# Computational notebook: a nanobody against Immunity protein 7

Target, Immunity protein 7 from Cyanophyceae: MYEYHGWITLRMTPGEIDNEEALLWEVHQTIKNVLSSFNHRNRISDLKIMNGQYFLWIAGSANHASSEAKDLFDLLELISSKTPGSYGLVYILDDEAPESLSNKFQVVRIARGQVEKFQDNLLSPCIPVIEDP

Starting nanobody, the first parent, with each chain numbered sequentially: QVQLQESGGGLVQPGGSLRLSCSASGSLARFSSMGWYRQALGKQRELVANILSFGGTDYIDSVKGRFTISRDNAKNMVYLQMNSLKPEDTAVYFCNAKDIDYRVGNKEYDYWGQGTQVTVSS

This is the structural model for those sequences.
Amino acid sequence: MYEYHGWITLRMTPGEIDNEEALLWEVHQTIKNVLSSFNHRNRISDLKIMNGQYFLWIAGSANHASSEAKDLFDLLELISSKTPGSYGLVYILDDEAPESLSNKFQVVRIARGQVEKFQDNLLSPCIPVIEDP
Amino acid sequence: QVQLQESGGGLVQPGGSLRLSCSASGSLARFSSMGWYRQALGKQRELVANILSFGGTDYIDSVKGRFTISRDNAKNMVYLQMNSLKPEDTAVYFCNAKDIDYRVGNKEYDYWGQGTQVTVSS
């Protein structure tokens, strides 16, 4: 199982620029079009302007990481390159990952034009429902 | 070794059409993106169209509605259908393929073809 969910705030640059809104409006049209190709019945992506900010929401589920992981990271790399000021997190559960990783969220951080992977050492995606006697 | 080979360039009248093709040999991996750049005489190379692994496309404004990029991932082929051609589309067109190894360090591999000439002239 390969599942992910995340959010990203879109920004053109990490700092302030005079024409940020105009540039972001143009670029977000490209991203929105790319998202329409990314979406299918097992993926959700949506880009909304909320409270004057551009929010991107993504989630997906697949049986295996394989092409799903590649498509996810190719999208995130595009966002990082087109809007280098963007920041956000994507949480990934991969139950076929090596044992040291399979019981932990993999966390992807988008920031300052970079897509970087981490582990969440505090929160586990494995929520116990029933314990063995 | 990945090698890219373009075909389909040539001389065409304004308003005409051409279809460029690019094949990638030496790799079975699905590229993160494949696309087309062009370079007119005395100008810098510019992106024309790009297509991602999942089919998302990106075009420069001057070709939107006239050019269509598509890919065949099973064959590592990318195509550019160019309609309603104008003299300003005259350039050498280069195929590009990019792959990103996102496992460790996010290494980027970037491959280029030799180019094919497109000339739009009366």

Every structure here is a model, and every statement about binding derives from a computed score of the interface, not from an experiment.

## p.Arg103Gln

The first mutant carried p.Arg103Gln in CDR3, the third binding loop. Its predicted affinity was about the same as the parent's, so the parent was kept. Arg103 had only grazed the target's Lys117, and Gln103 did likewise. The mutation removed a positive charge facing another positive charge, but with so light a contact there was probably little to gain. Elsewhere, the binder's Arg30 lost its salt bridge with the target's Asp71, and the binder's Glu108 sat near the target's Glu77, like charge near like.

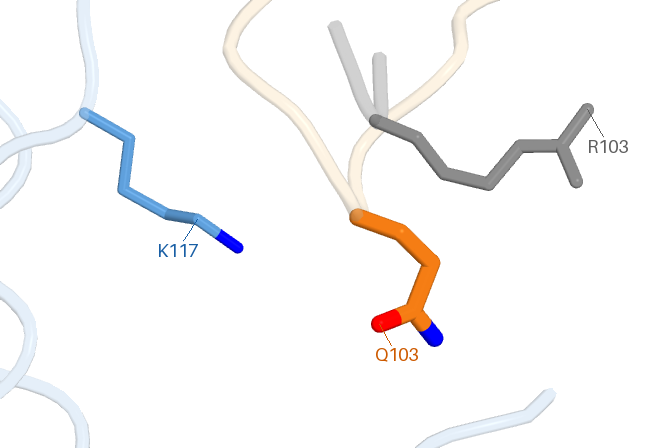
Close-up of p.Arg103Gln, with the old side chain in gray, the new one in orange and the target's Lys117 in blue. These views use one predicted model apiece and draw its polar contacts as dashes; some don't hold up in repeat predictions, and the text doesn't count them.

## p.Ser53Trp with p.Gly55Ser

This mutant combined two mutations in CDR2, the second binding loop: p.Ser53Trp and p.Gly55Ser. Predicted affinity was far lower, and neither was carried forward. In the parent, Ser53 hydrogen-bonded to the target's helix residues Asp71 and Asp74, while Gly55 lightly met Ser37. The model of the mutant did not settle on a trustworthy arrangement, so its new contacts cannot be read. A large aromatic side chain in place of a small polar one may have been hard to accommodate, but the two mutations were not separated.

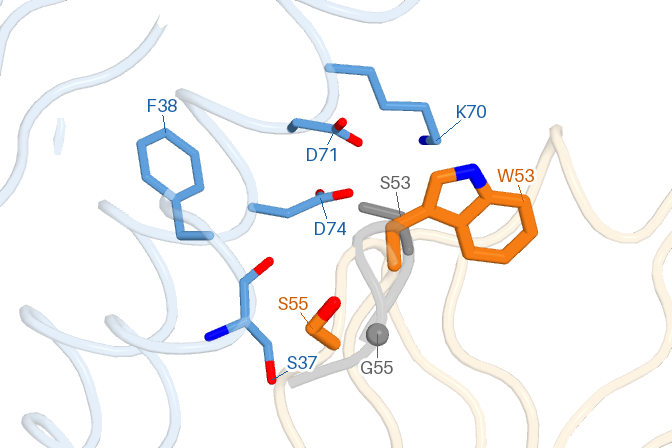
Close-up of p.Ser53Trp and p.Gly55Ser laid onto the earlier design's pose, with the target's Ser37, Phe38, Lys70, Asp71 and Asp74.

## p.Ile100Met

Here p.Ile100Met exchanged one nonpolar CDR3 side chain for another. Predicted affinity did not change appreciably, and the parent stayed in place. Ile100 had rested against the target's Glu77; Met100 touched both Glu77 and Phe73. The side chain of Tyr102 also gained a hydrogen bond to the backbone of the target's Ser66, while Arg30 lost its salt bridge with Asp71. Similar polarity before and after may be why the swap was tolerated.

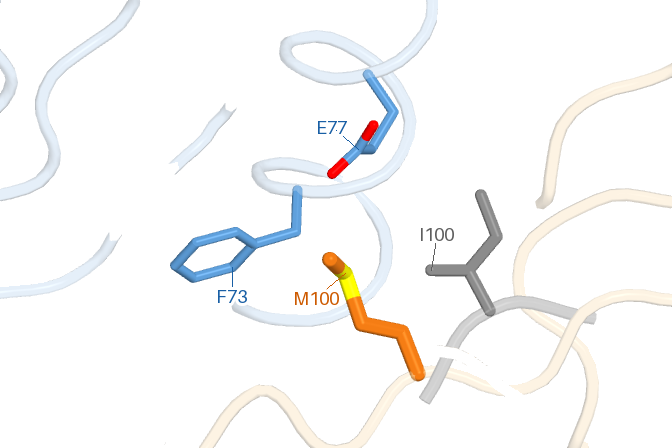
Close-up of p.Ile100Met, with the target's Phe73 and Glu77.

## p.Asp58His

The mutation p.Asp58His altered a charged residue in CDR2. The mutant had lower predicted affinity than the parent and was set aside. Asp58 had formed a salt bridge with the target's Lys82, negative against positive. His58 made only slight contact with Lys82 and Thr30. A likely reason for the drop is that the charge pair was lost without a substantial contact to replace it.

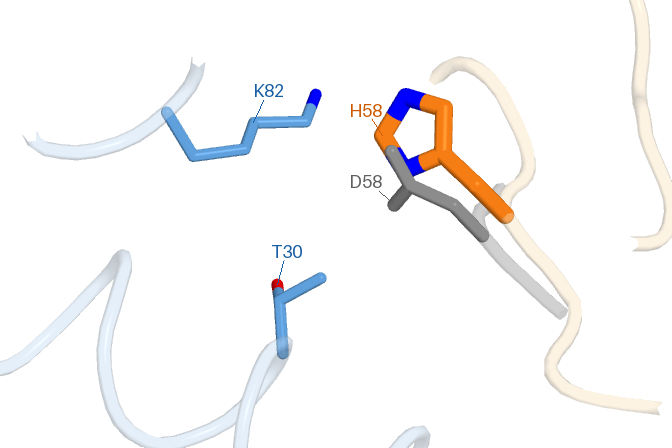
Close-up of p.Asp58His, with the target's Thr30 and Lys82.

## p.Glu108Lys

With p.Glu108Lys, a negative CDR3 side chain became a positive one. Predicted affinity was higher, and this mutant became the new parent. Glu108 had made no steady contact with the target. Lys108 lay against the target's Glu77 and formed a salt bridge with it, so the gain plausibly came from pairing opposite charges. Two neighbors changed as well: Ile100 now met Phe73, and the side chain of Tyr102 hydrogen-bonded to the backbone of Ser66.

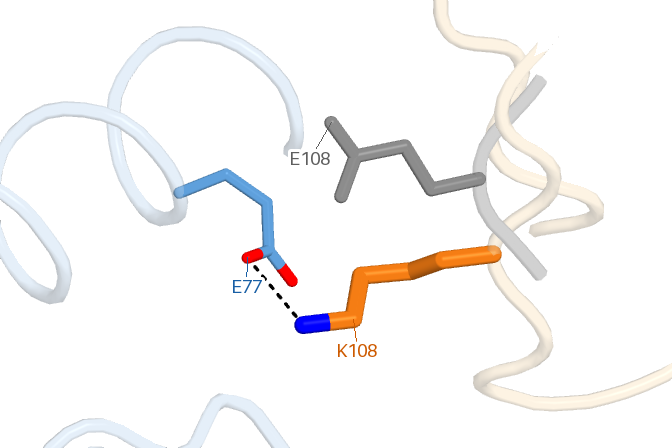
Close-up of p.Glu108Lys, with the target's Glu77.

## p.Leu52Arg

In CDR2, p.Leu52Arg replaced a nonpolar side chain with a long, positively charged one. The result was a far lower predicted affinity, and the parent was retained. Leu52 had nestled against the target's Asp74 and Leu78. No reliable placement emerged for the mutant, so the fate of Arg52 is unknown. The charge may have been a poor match for the nonpolar surface of Leu78, even with the acidic Asp74 nearby.

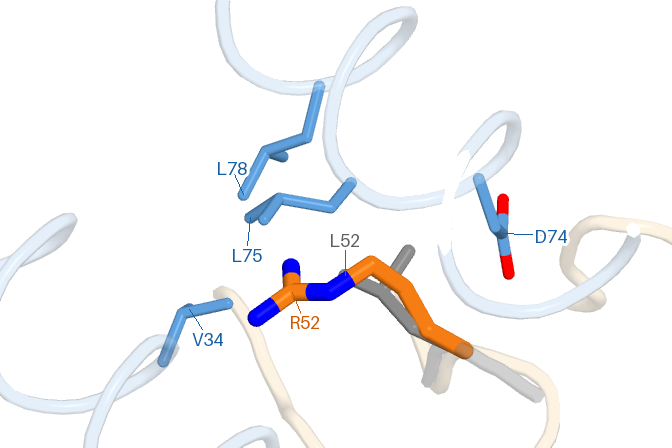
Close-up of p.Leu52Arg laid onto the earlier design's pose, with the target's Val34, Asp74, Leu75 and Leu78.

## p.Leu52Ile

The same position was then given a much more conservative mutation, p.Leu52Ile. Predicted affinity was again lower than the parent's, though not by the large margin seen with arginine, and Leu52 remained. Ile52 still reached Asp74 and Leu78, but only lightly. Since both side chains are nonpolar, the difference probably lies in shape.

Other contacts shifted in both directions. Ser32 gained a hydrogen bond to Lys70 and Phe54 a contact with Asp74. Lost were the hydrogen bond from Ser53's backbone to Asp74, Ile100's contact with Phe73 and Tyr102's bond to the Ser66 backbone.

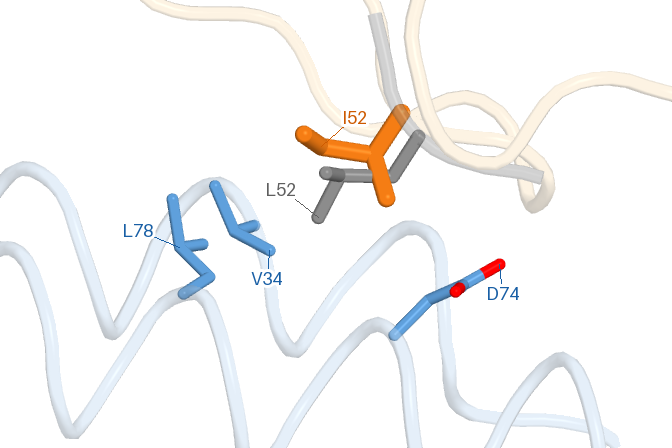
Close-up of p.Leu52Ile, with the target's Val34, Asp74 and Leu78.

## p.Ser32Asn

This mutation, p.Ser32Asn, enlarged a polar side chain in CDR1, the first binding loop. Predicted affinity was much the same, and the parent was not replaced. Ser32 had made slight contact with the target's Lys70 and Asp74. Asn32 hydrogen-bonded to the backbone of Lys70 and lay against Asp74. The contacts looked richer, yet the prediction did not rise; nothing in them explains why.

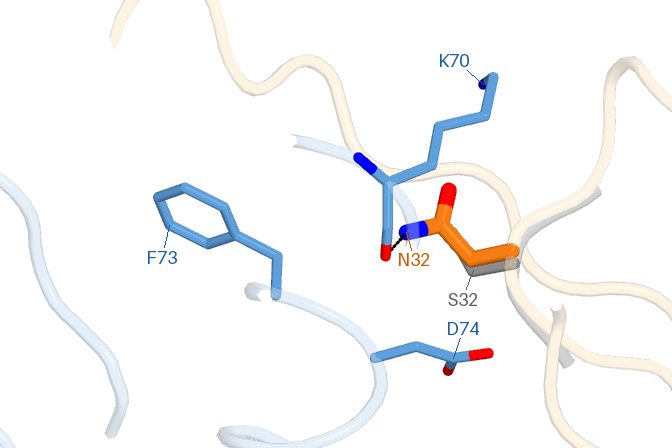
Close-up of p.Ser32Asn, with the target's Lys70, Phe73 and Asp74.

## p.Arg103Ser

Position 103 in CDR3 was revisited with p.Arg103Ser, a shorter, uncharged side chain. The mutant was predicted to bind about as well as the parent, which was kept. Arg103 had touched Ala65, Ser66 and Lys117 only lightly, and Ser103 had no steady contact at all. As with glutamine, a side chain that contributed little was probably easy to replace.

Around it, Ser32 gained a hydrogen bond to Lys70, Phe54 a contact with Asp74, and Tyr102 a hydrogen bond to the backbone of Phe73. Leu52 and the backbone of Ser53 lost their contacts with Asp74, and Ile100 lost Phe73.

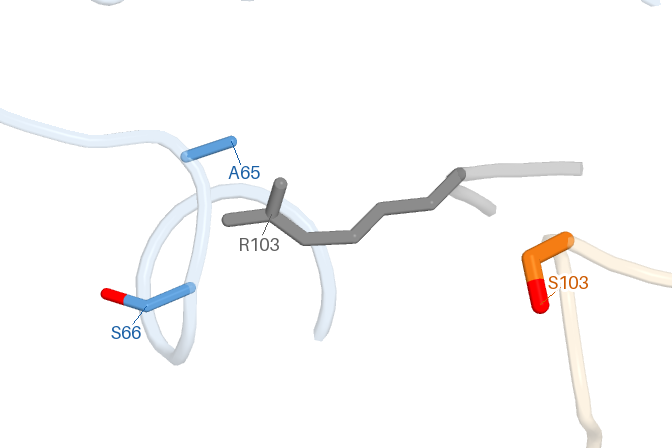
Close-up of p.Arg103Ser, with the target's Ala65 and Ser66.

## p.Tyr102Gly

The mutation p.Tyr102Gly removed an entire aromatic side chain from CDR3. Even so, predicted affinity was roughly unchanged, and the parent was retained. Tyr102 had covered the target's Ala65, Ala69, Lys70 and Phe73, with a side-chain hydrogen bond to the backbone of Ser66 and a backbone one to Lys117. Gly102 only skimmed Phe73 and Lys117.

Arg103 now met Ala65, formed a salt bridge with Asp94 and hydrogen-bonded to the backbone of Glu96, while Ile100 lost Phe73. These new contacts may have offset the loss, but that is uncertain.

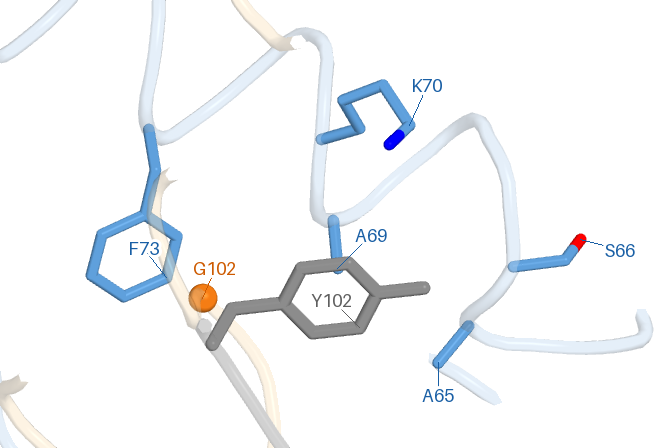
Close-up of p.Tyr102Gly, with the target's Ala65, Ser66, Ala69, Lys70 and Phe73.

## p.Ser33Gly

In CDR1, p.Ser33Gly removed a small polar side chain. Predicted affinity held level, and the parent went forward as it was. Both Ser33 and Gly33 made only faint contact with the target's Asp74. With so little lost, a neutral result is unsurprising.

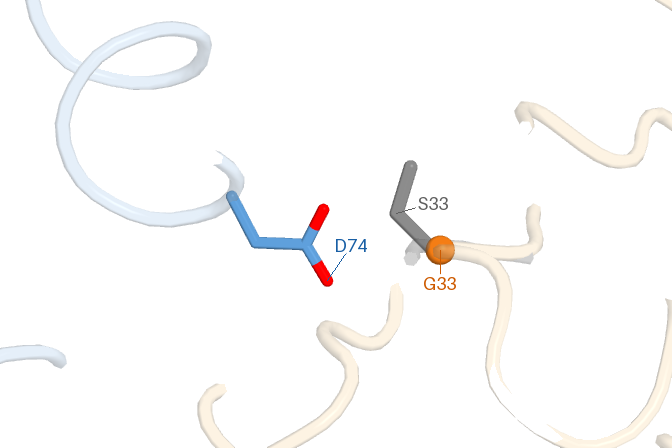
Close-up of p.Ser33Gly, with the target's Asp74.

## p.Ser33His with p.Gly55Thr

This mutant paired p.Ser33His in CDR1 with p.Gly55Thr in CDR2. Its predicted affinity was far lower, and both mutations were dropped. His33 in fact gained a hydrogen bond to the target's Asp74 and lay against it, whereas Ser33 had only brushed it. Thr55, like Gly55, made slight contact with Ser37. The listed contacts therefore do not explain the large fall, and neither mutation can be blamed individually.

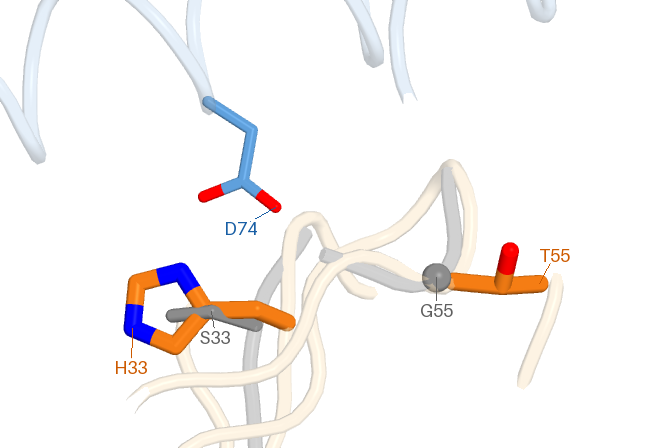
Close-up of p.Ser33His and p.Gly55Thr, with the target's Asp74.

## p.Asp58Thr

Position 58 in CDR2 was tested again, this time with p.Asp58Thr. Predicted affinity was about equal to the parent's, so Asp58 stayed. Its salt bridge with Lys82 disappeared, as did Tyr102's hydrogen bond to the backbone of Ser66. Unlike His58, however, Thr58 settled firmly against the target's Thr30. That replacement contact may have compensated for the missing charge pair.

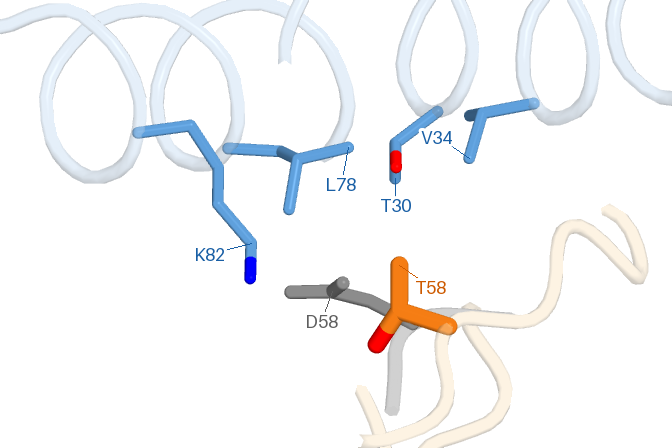
Close-up of p.Asp58Thr, with the target's Thr30, Val34, Leu78 and Lys82.

## p.Phe31Trp with p.Ser32Asn

Two neighboring CDR1 mutations were made together: p.Phe31Trp and p.Ser32Asn. Predicted affinity was higher, and the double mutant became the parent. Asn32 hydrogen-bonded to both the side chain and the backbone of the target's Lys70 and lay against Asp74. Phe31 had lightly touched Lys70, but Trp31 made no steady contact.

Because p.Ser32Asn alone had left the prediction unchanged, the gain required p.Phe31Trp, either by itself or in combination. The contacts do not show how the tryptophan helped.

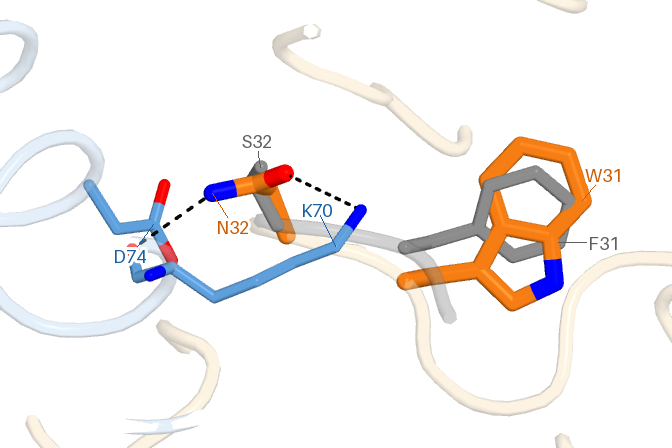
Close-up of p.Phe31Trp and p.Ser32Asn, with the target's Lys70 and Asp74.

## p.Arg30Asn

Next to that pair, p.Arg30Asn replaced a positive CDR1 side chain with a neutral one. Predicted affinity was nearly identical, and Arg30 was kept. The arginine had rested on the target's Ser67, bonded through its backbone to Lys70 and formed a salt bridge with Asp71. Asn30 had no steady contact.

Asn32 also lost its contact with Asp74 and its bond to the Lys70 backbone. Trp31 gained contact with Lys70 and Asp58 with Leu78, while Asp61 came near the like-charged Glu26. The new contacts may have balanced the losses, though this is not clear.

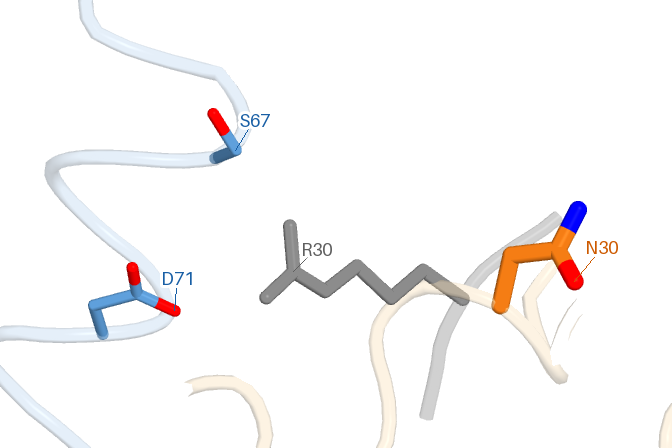
Close-up of p.Arg30Asn, with the target's Ser67 and Asp71.

## p.Asn106Leu

In CDR3, p.Asn106Leu exchanged a polar side chain for a nonpolar one. Predicted affinity was higher, and the mutant was adopted as the parent. Asn106 had hydrogen-bonded to the backbone of the target's Val115 and touched Glu116. Leu106 gave up that bond but lay against Phe73, Val115, Glu116 and Lys117. Nonpolar contact with Phe73 and Val115 is a plausible source of the gain.

Asn32 also gained a hydrogen bond to Asp74, and Gly105 a backbone one to Lys117; Ile100 lost Glu77.

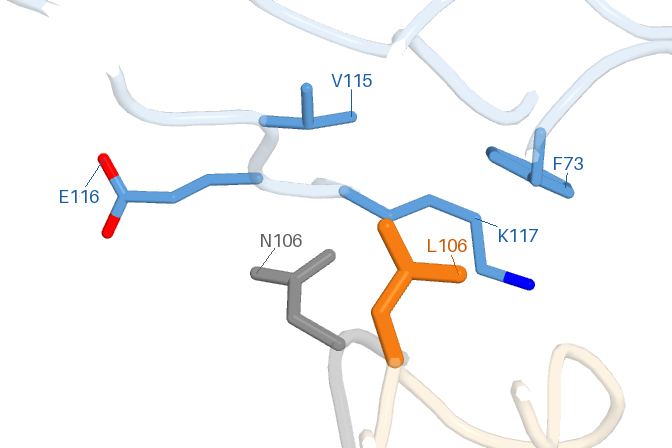
Close-up of p.Asn106Leu, with the target's Phe73, Val115, Glu116 and Lys117.

## p.Ser33Leu with p.Leu106Phe

This mutant joined p.Ser33Leu in CDR1 to p.Leu106Phe in CDR3. Predicted affinity was far lower, and the parent was left intact. Phe106 met the same four target residues as Leu106. At position 33, the backbone hydrogen bond to Asp74 gave way to slight contact. Arg30 lost Ser67 and its salt bridge with Asp71, and Asn32 lost its hydrogen bond to Asp74. Disruption of these polar CDR1 contacts may have contributed, but the mutations were not tested separately.

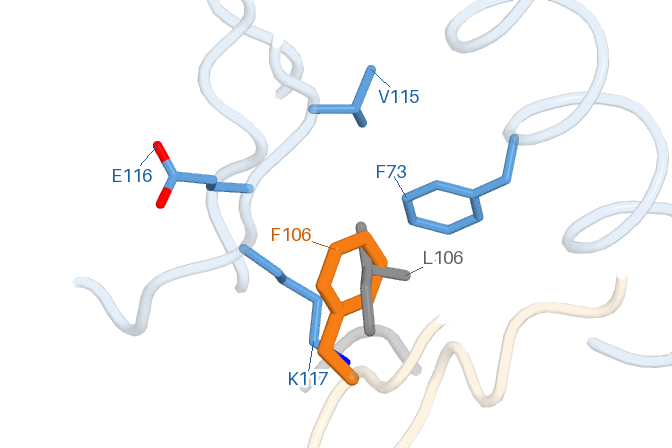
Close-up of p.Leu106Phe, with the target's Phe73, Val115, Glu116 and Lys117.

## The final design

The best design was the parent carrying p.Phe31Trp, p.Ser32Asn, p.Asn106Leu and p.Glu108Lys. Its predicted affinity was far higher than the starting nanobody's, and its interface was modelled with confidence.

Final nanobody: QVQLQESGGGLVQPGGSLRLSCSASGSLARWNSMGWYRQALGKQRELVANILSFGGTDYIDSVKGRFTISRDNAKNMVYLQMNSLKPEDTAVYFCNAKDIDYRVGLKKYDYWGQGTQVTVSS

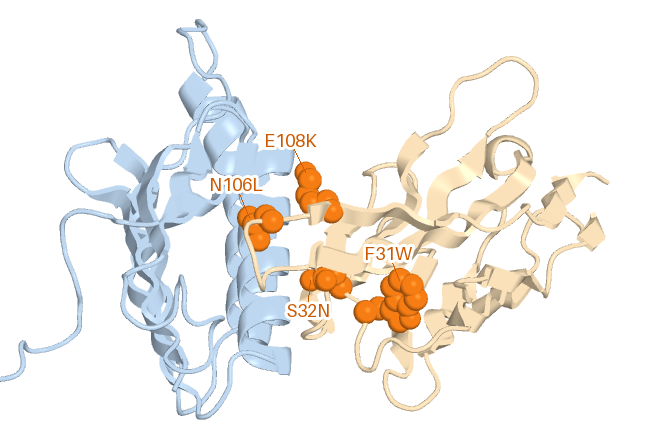
The whole final complex, with the target in pale blue, the binder in pale orange and the side chains that differ from the start as orange spheres.

## What this target wants from a binder

The predictions favor a binder that matches a mixed surface: acidic and basic helix residues beside nonpolar patches. In CDR3, they favor a positive side chain at 108 to meet Glu77, and leucine at 106 to cover Phe73 and Val115. Phenylalanine at 106 remains unresolved, since it was tried only alongside a change at 33.

In CDR2, position 52 calls for leucine against Asp74 and Leu78; arginine was predicted to be much worse and isoleucine moderately worse. At 58, aspartate pairs with Lys82, but threonine was tolerated where histidine was not, so the charge is useful rather than essential. Ser53 and Phe54 make many modelled contacts, yet Ser53 was changed only in a pair and Phe54 never was.

In CDR1, tryptophan at 31 with asparagine at 32 is favored as a pair; asparagine alone was neutral. Position 33 accepts glycine, while histidine and leucine there appeared only in double mutants with much lower predicted affinity. Those pairs, and the one joining tryptophan at 53 to serine at 55, are best avoided, although the responsible member is unknown.

Contact counts alone are a poor guide. Tyr102 and Arg30 touch several target residues, yet replacing either barely moved the prediction, and position 103 was similarly permissive. The clearer single-mutation gains came from placing suitable chemistry where the parent had little contact, at 108, or a poorer match, at 106.